# Refining a nanobody against a Microviridae nonstructural protein

The target is a nonstructural protein from an unclassified member of the Microviridae.

Target sequence: MKLYAIKDKAMGFNSPFGANNNYHAQRMTADSMRDEKSLLSTHPEDYDLYELGEYDTDTGTIKPEVKFMNNLSDFKA

Starting nanobody: QVQLQQSGGGLVQAGGSLRLSCAASGRISDIKMVGWFRQAPGKEREFVGGIALDLGALTYADSVRGRFTISRDDAKATVYLQMNSLKPEDTAVYYCATADIYDDVEDEELYSIWGQGTQVTVSS

Predicted structure:
Amino acid sequence: MKLYAIKDKAMGFNSPFGANNNYHAQRMTADSMRDEKSLLSTHPEDYDLYELGEYDTDTGTIKPEVKFMNNLSDFKA
Amino acid sequence: QVQLQQSGGGLVQAGGSLRLSCAASGRISDIKMVGWFRQAPGKEREFVGGIALDLGALTYADSVRGRFTISRDDAKATVYLQMNSLKPEDTAVYYCATADIYDDVEDEELYSIWGQGTQVTVSS
Repeated sequence: MKLYAIKDKAMGFNSPFGANNNYHAQRMTADSMRDEKSLLSTHPEDYDLYELGEYDTDTGTIKPEVKFMNNLSDFKA
Repeated sequence: QVQLQQSGGGLVQAGGSLRLSCAASGRISDIKMVGWFRQAPGKEREFVGGIALDLGALTYADSVRGRFTISRDDAKATVYLQMNSLKPEDTAVYYCATADIYDDVEDEELYSIWGQGTQVTVSS
């Protein structure tokens, strides 16, 4: 299972979430931006999506690999 | 029913730039993902970068992130790979490919239609 998080450029990383792959994480992120009241919608330039690594569900270990993916302003509403 | 025509490429000095084009024709409404792959001599084909067209979101291999940029021109049904800060290690045949589903853009097995390939050679 892959782990992801949205980073607030001013405040740091939000709580991680799981997704099957990068496309699924990007789609979940874009879907959450459809909430017109969220800061993700009104100030997307302040947020980045990151891959954090892989969580092994058999051993409970995390293999960290922090990688930038997208600034949220790259997503189409 | 989808046909891909690649163009661009050639010989460039290290540090230089090239832009590759991948023009689609036919049933272009079937195209969901576009991926760029490359194969160096004696190596397995590897993912370079790709786009899921519904989101416009981009994914890049770590080896090219920050140097390569994917863009598109919907009016021309064309996707581009802008390659900057080229290194000798980037020497390969580059392929564009399309998939008719949305899933992991990095998964080569999802791509059913492939361009003819374009040689890129980076000399030191």

None of these binders has been made or assayed, so all structures and binding outcomes here are computed predictions.

## CDR3 near target Asn21

The starting nanobody, numbered sequentially along its chain, is the reference until a variant improves on it. The first mutation, p.Asp103Glu, lengthens a CDR3 side chain that hydrogen-bonds to target Asn21. The variant is predicted to bind about as tightly as the reference, which stays. Glu103 keeps the bond, and binder Asp104 gains one to the backbone of target Asn22. The site apparently accommodates the extra methylene without profiting from it.

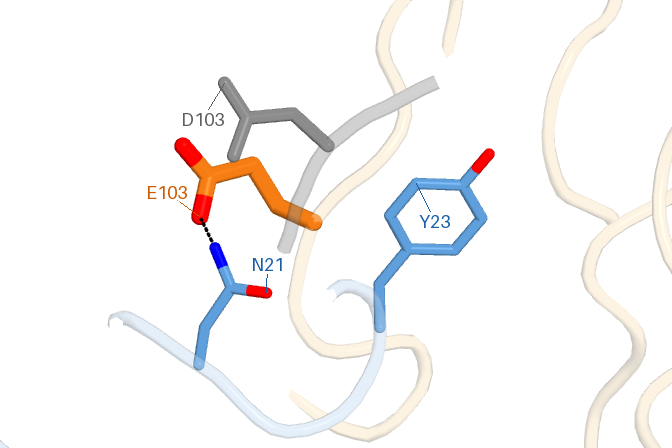
The p.Asp103Glu mutation, with the old side chain in gray, the new one in orange, and target Asn21 and Tyr23 in blue. These views use one predicted model apiece and draw its polar contacts as dashes; the text counts only contacts that most of the models share.

Next door, p.Asp104His replaces an aspartate that only grazes target Asn21. The computed result is a loss of binding, so Asp104 stays. The variant cannot be placed reliably on the target, leaving it unclear whether the missing charge or the bulkier ring is responsible.

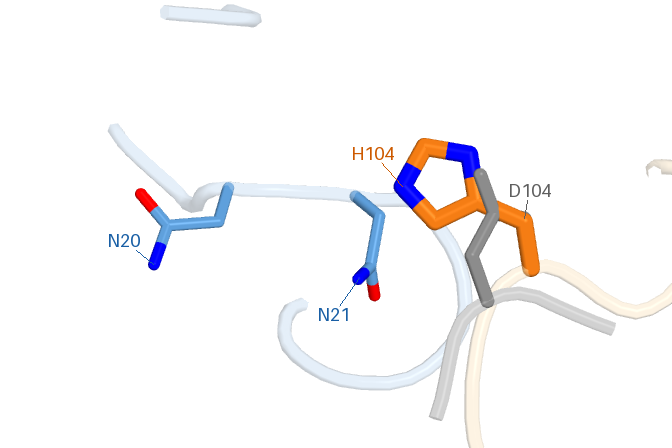
The p.Asp104His mutation beside target Asn20 and Asn21.

## CDR2 along the target's helices and Asn70

In CDR2, p.Leu58Ser changes a leucine in marginal contact with target Gln26, Met69 and Asn70. The predicted effect on binding is positive, and this variant becomes the reference. Ser58 hydrogen-bonds through its backbone to target Asn70. Shedding a bulky side chain that does little packing plausibly lets the main chain settle against the target.

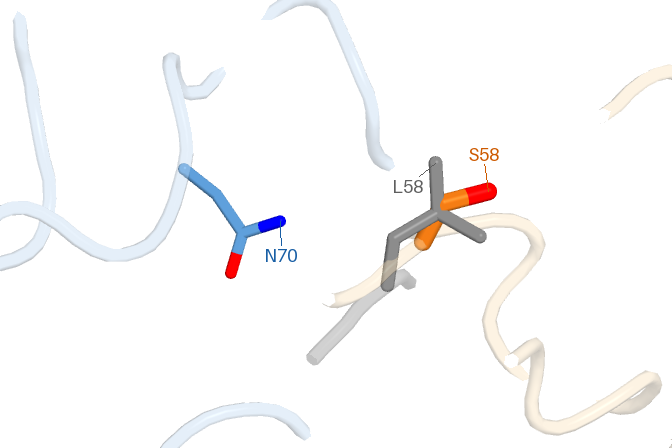
The p.Leu58Ser mutation with target Asn70.

On this background, p.Thr59His replaces a threonine that hydrogen-bonds to target Gln26. The modelled complex is about as tight as the reference, and Thr59 is retained. His59 packs against target Asn22 and hydrogen-bonds to it, while binder Ser58 loses its bond to target Asn70. The gain and the loss may simply cancel.

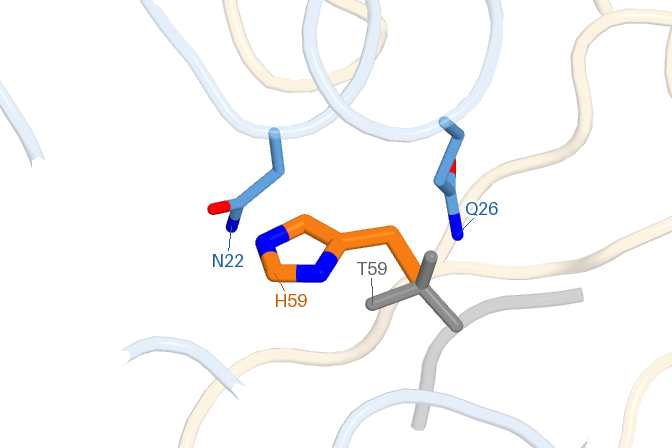
The p.Thr59His mutation with target Asn22 and Gln26.

The next trial combines p.Leu53Tyr + p.Ala57Thr + p.Ser58Gln. In the reference, the backbones of binder Leu53 and Ser58 bond to target Lys76 and Asn70, respectively, and binder Ala57 rests on target Phe75. The prediction is weaker binding, and the set is dropped. No dependable bound structure emerges. All three side chains grow, so crowding is possible, but none can be blamed individually.

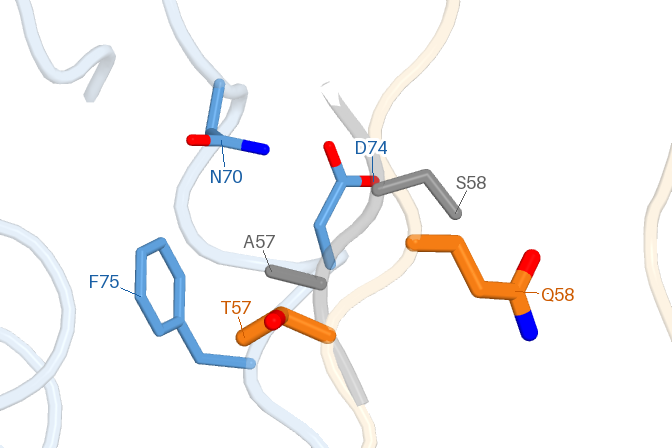
The p.Ala57Thr + p.Ser58Gln mutations near target Asn70, Asp74 and Phe75.

With p.Leu55Ile + p.Ser58Gly + p.Asp103Asn, both loops change. Binder Leu55 lies against target Tyr23, Gln26 and Arg27 and shares a main-chain hydrogen bond with target Lys76; binder Ser58 and Asp103 bond to target Asn70 and Asn21. The expected effect on binding is neutral, so the reference stands.

Ile55 keeps the packing and reaches target Phe75 but loses the main-chain bond, while Gly58 and Asn103 preserve their predecessors' bonds. Binder Asp104 gains hydrogen bonds to the backbones of target Asn22 and Tyr23, and binder Asp62 loses a salt bridge to target Lys67. It looks like an even trade.

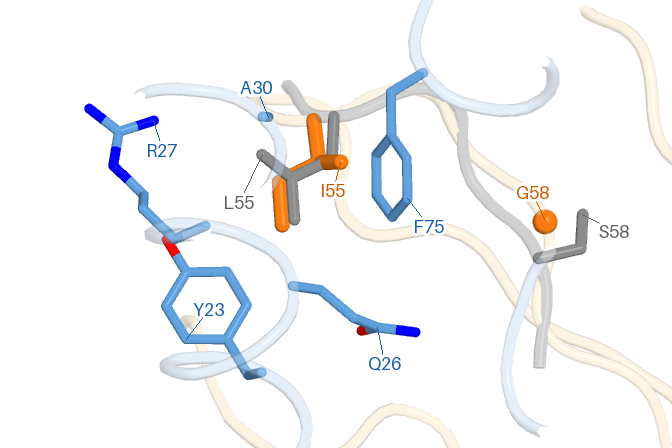
The p.Leu55Ile + p.Ser58Gly mutations with target Tyr23, Gln26, Arg27, Ala30 and Phe75.

Another combination, p.Leu53Tyr + p.Leu55Phe + p.Ser58Asn, replaces both leucines whose backbones bond to target Lys76, along with the serine bonded to target Asn70. Binder Leu55 also supplies the packing around target Tyr23. This variant is predicted to bind less tightly and is set aside. Its position on the target is uncertain. The aromatic rings may be too large, but although Tyr53 appears in both weakened combinations, its own effect is not isolated.

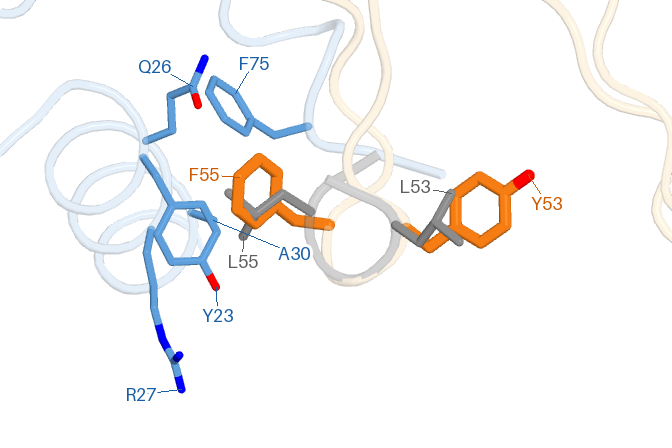
The p.Leu53Tyr + p.Leu55Phe mutations with target Tyr23, Gln26, Arg27, Ala30 and Phe75.

Taken alone, p.Ser58Gly removes the side chain from the residue whose backbone engages target Asn70. Computed binding is on a par with the reference, which keeps serine. Gly58 makes the same bond, although the links from binder Leu55 to target Lys76 and from binder Asp62 to target Lys67 disappear. This suggests that serine's advantage over leucine owes more to size than to its hydroxyl.

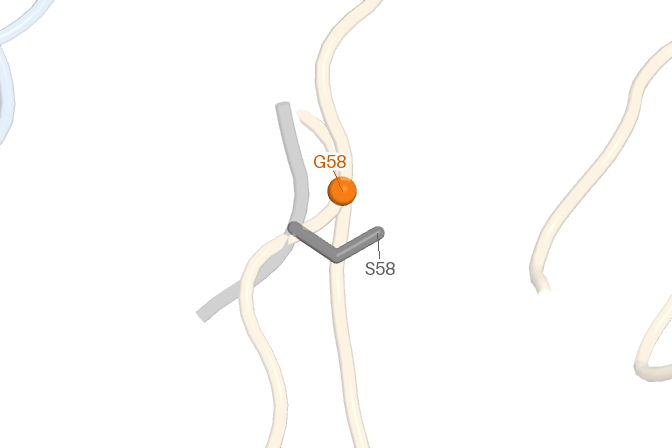
The p.Ser58Gly mutation, with no target residue near enough to be drawn.

At the same position, p.Ser58Glu puts a longer, charged side chain on the backbone that bonds to target Asn70. The predicted outlook for binding is negative, and serine again stays. There is no trustworthy pose to inspect. Length could be the problem, as could repulsion from nearby target Asp74.

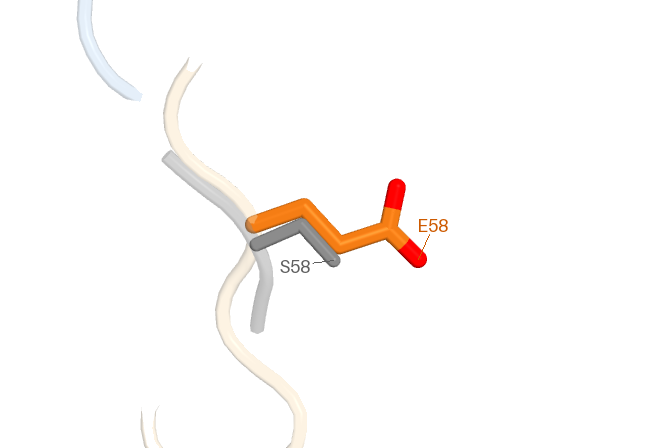
The p.Ser58Glu mutation, without any target residue in drawing range.

The mutation p.Ala57Val adds two methyl groups to the alanine resting on target Phe75. The modelled complex is tighter, and Val57 joins Ser58 in the new reference. Valine still contacts that aromatic ring and probably fills the space beside it better.

Contacts also shift elsewhere. Binder Asp104 gains a salt bridge to target Lys2 and a bond to the backbone of target Asn22, while binder Asp103 trades its bond to target Asn21 for packing. Binder Leu55 and Asp62 lose their links to target Lys76 and Lys67. The benefit may therefore not be purely local.

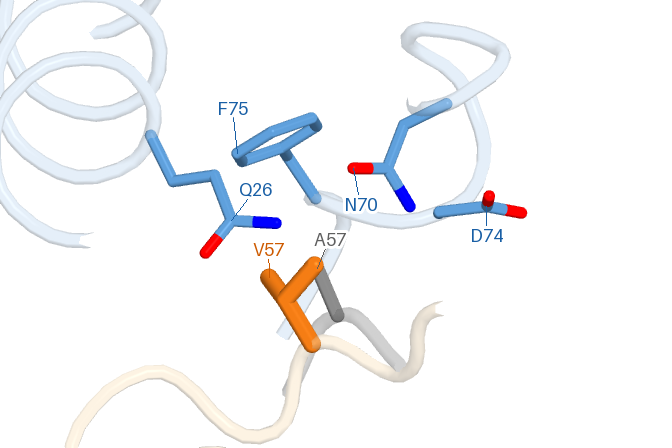
The p.Ala57Val mutation among target Gln26, Asn70, Asp74 and Phe75.

## Polar contacts of the two loops

In CDR3, p.Glu106Thr replaces a glutamate that hydrogen-bonds to target Asn22 and forms a salt bridge with target Lys67, but also sits near the like charge of target Glu51. The result is a loss in predicted binding, so Glu106 stays. Thr106 makes no persistent target contact. Binder Asp104 also loses its bond to target Asn22, though binder Asp103 regains one to target Asn21. The glutamate's attractions seem to outweigh any repulsion.

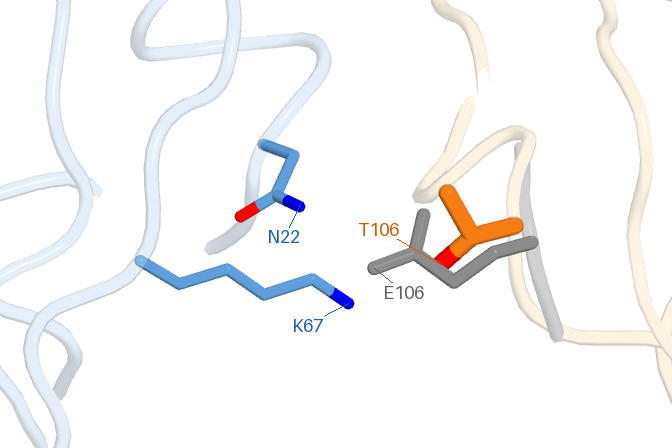
The p.Glu106Thr mutation with target Asn22 and Lys67.

Back in CDR2, p.Ser58Thr adds a methyl group to the serine whose backbone bonds to target Asn70. The expected effect on binding is favorable, and Thr58 enters the reference. It keeps that bond and adds a main-chain hydrogen bond with target Asp74. Binder Val57 now also packs against target Gln26, and binder Thr59 bonds to target Asn70. A compact, branched, polar residue may hold this stretch in a better-fitting shape.

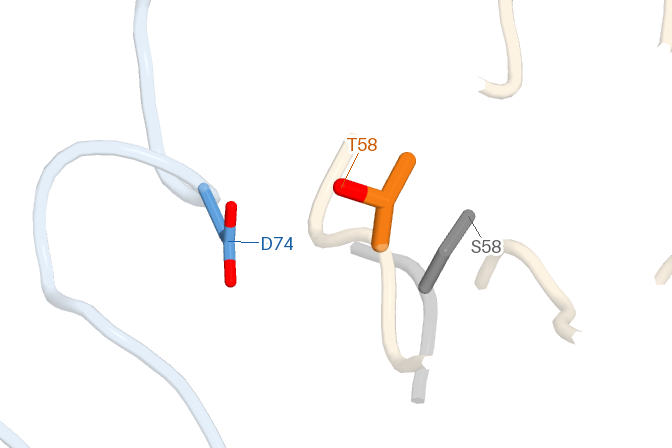
The p.Ser58Thr mutation beside target Asp74.

The mutation p.Asp103Lys reverses the charge of a residue that now packs against target Asn21. The variant is predicted to bind about as well as the reference and is not adopted. Lys103 packs against the same residue, suggesting that charge matters little here.

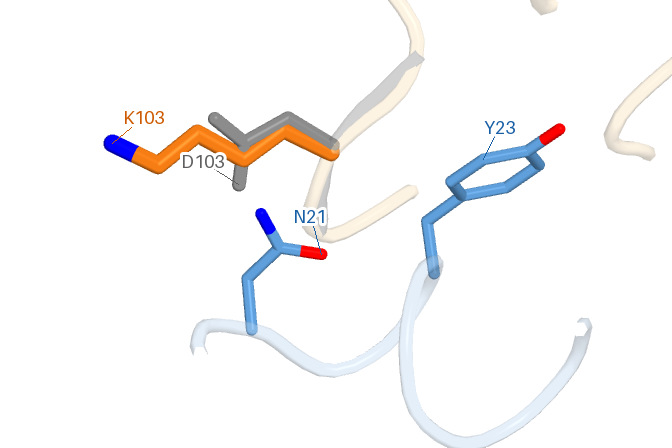
The p.Asp103Lys mutation with target Asn21 and Tyr23.

## Around target Tyr23 and Phe75

The trial p.Leu55Gly + p.Gly56Glu + p.Val57Asn changes three consecutive binder residues. Leu55 covers target Tyr23, Gln26 and Arg27, Gly56 brushes target Asp74, and Val57 contacts target Gln26 and Phe75. Computed binding falls far below that of the reference, which is retained. No reliable complex is obtained. Removing two hydrophobic side chains while placing an acid near an acid is a plausible cause, though the contributions cannot be separated.

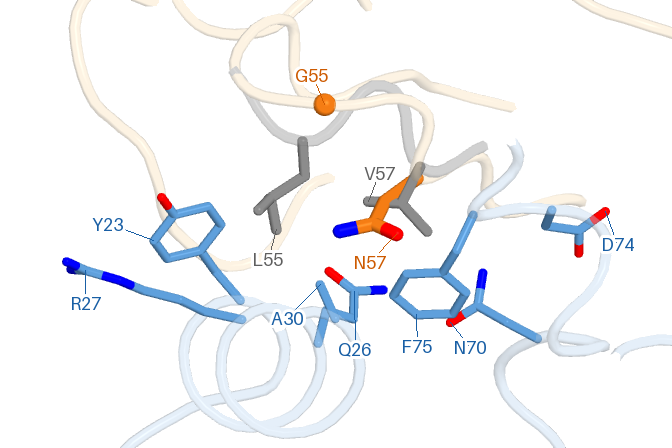
The p.Leu55Gly + p.Val57Asn mutations laid onto the earlier design's pose, with target Tyr23, Gln26, Arg27, Asp74 and Phe75 among the residues drawn.

In p.Ala52Val + p.Gly56Pro + p.Asp103Lys, the outgoing alanine packs against target Tyr23, the glycine skims target Asp74, and the aspartate rests on target Asn21. The predicted effect on binding is positive, and all three mutations pass into the reference.

Val52 stays against target Tyr23, and Pro56 lies only lightly on target Asp74, Phe75 and Ala77. Lys103 keeps the packing and adds a main-chain hydrogen bond with target Tyr23. Since lysine alone is neutral, the gain may reflect fuller packing by valine, a loop stiffened by proline, or the mutations acting together.

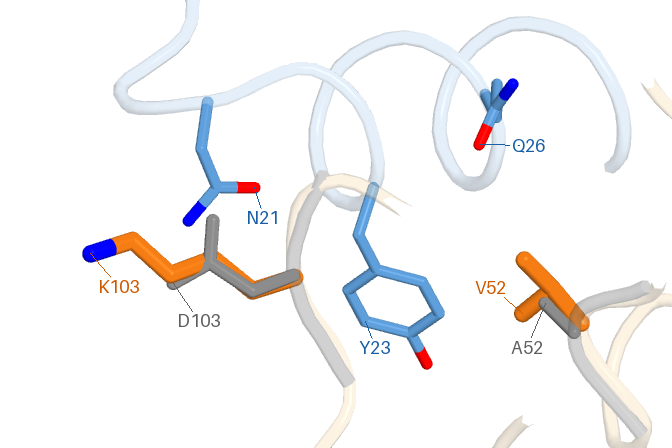
The p.Ala52Val + p.Asp103Lys mutations with target Asn21, Tyr23 and Gln26.

Next, p.Lys103Tyr puts an aromatic ring in place of the lysine that contacts target Asn21 and bonds to the backbone of target Tyr23. The modelled complex is about as tight as the reference, so lysine remains. Tyr103 retains the packing without the main-chain bond, which fits a position tolerant of very different side chains.

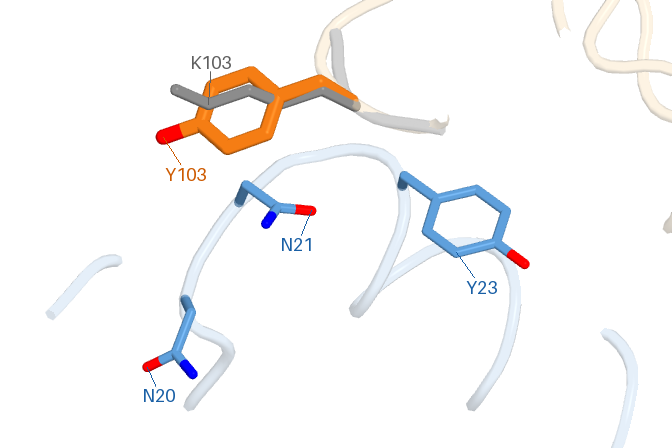
The p.Lys103Tyr mutation near target Asn20, Asn21 and Tyr23.

The mutation p.Thr58Val swaps a hydroxyl for a methyl on the residue whose backbone bonds to target Asn70 and Asp74. The prediction is a loss of binding, and Thr58 is kept. Both bonds survive, and binder Pro56 even gains packing against target Ala30, so the contacts do not explain the result. With the shapes so similar, threonine's polarity may be what suits the site.

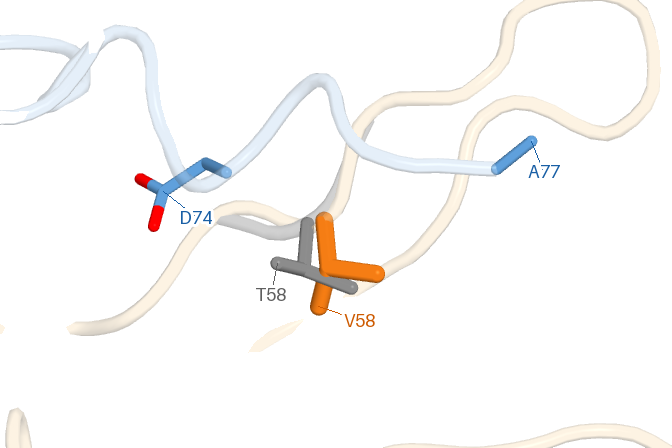
The p.Thr58Val mutation with target Asp74 and Ala77.

With p.Val57Tyr, a phenol ring replaces the valine nestled against target Gln26, Asp74 and Phe75. The computed outlook for binding is strongly negative, and Val57 stays. The variant has no well-defined placement on the target. Most likely, a space that accepts alanine and favors valine cannot hold tyrosine.

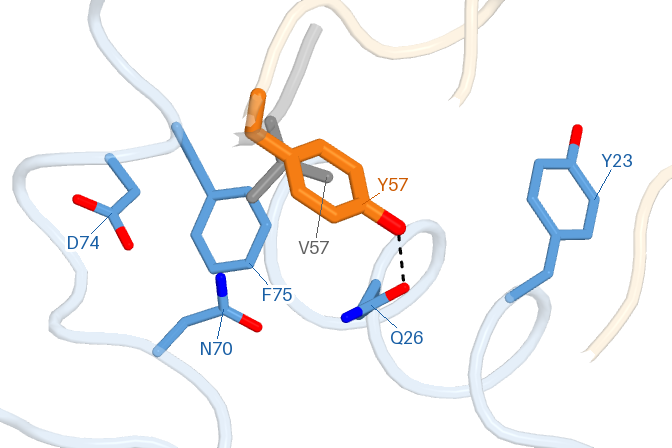
The p.Val57Tyr mutation among target Tyr23, Gln26, Asn70, Asp74 and Phe75.

## The whole interface

The best design carries p.Ala52Val + p.Gly56Pro + p.Ala57Val + p.Leu58Thr + p.Asp103Lys. It is predicted to bind far better than the starting nanobody, and its interface is modelled with confidence.

Final nanobody: QVQLQQSGGGLVQAGGSLRLSCAASGRISDIKMVGWFRQAPGKEREFVGGIVLDLPVTTYADSVRGRFTISRDDAKATVYLQMNSLKPEDTAVYYCATADIYKDVEDEELYSIWGQGTQVTVSS

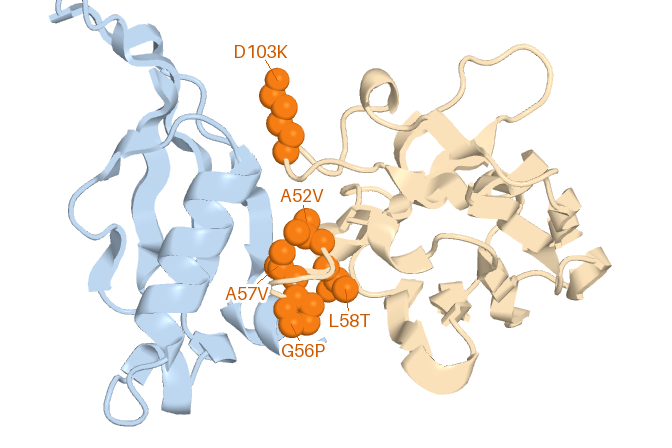
The final complex, with the target in pale blue, the binder in pale orange, and side chains that differ from the start as orange spheres.

The predictions favor compact hydrophobic side chains in CDR2 against the target's helices. Binder Val52, Asp54, Leu55 and, from CDR3, Tyr102 gather around target Tyr23, with Asp54 also hydrogen-bonding to it. Binder Val57 fits against target Gln26, Asp74 and Phe75. Val52 and Pro56 are supported only as part of a combination. Binder position 58 bonds through its backbone and prefers a small residue: threonine does best, serine and glycine are comparable, and leucine, glutamate and valine each lose their direct comparisons.

In CDR3, the predictions favor keeping the acids Asp104 and Glu106, which both hydrogen-bond to target Asn22, with Asp104 also pairing with target Lys2. Binder position 103 accepts acidic, basic or aromatic side chains. The changes to avoid are removing either of those acids, enlarging several CDR2 residues at once, and above all placing a ring as large as tyrosine at 57 or stripping the hydrophobic side chains from the binder's 55–57 segment.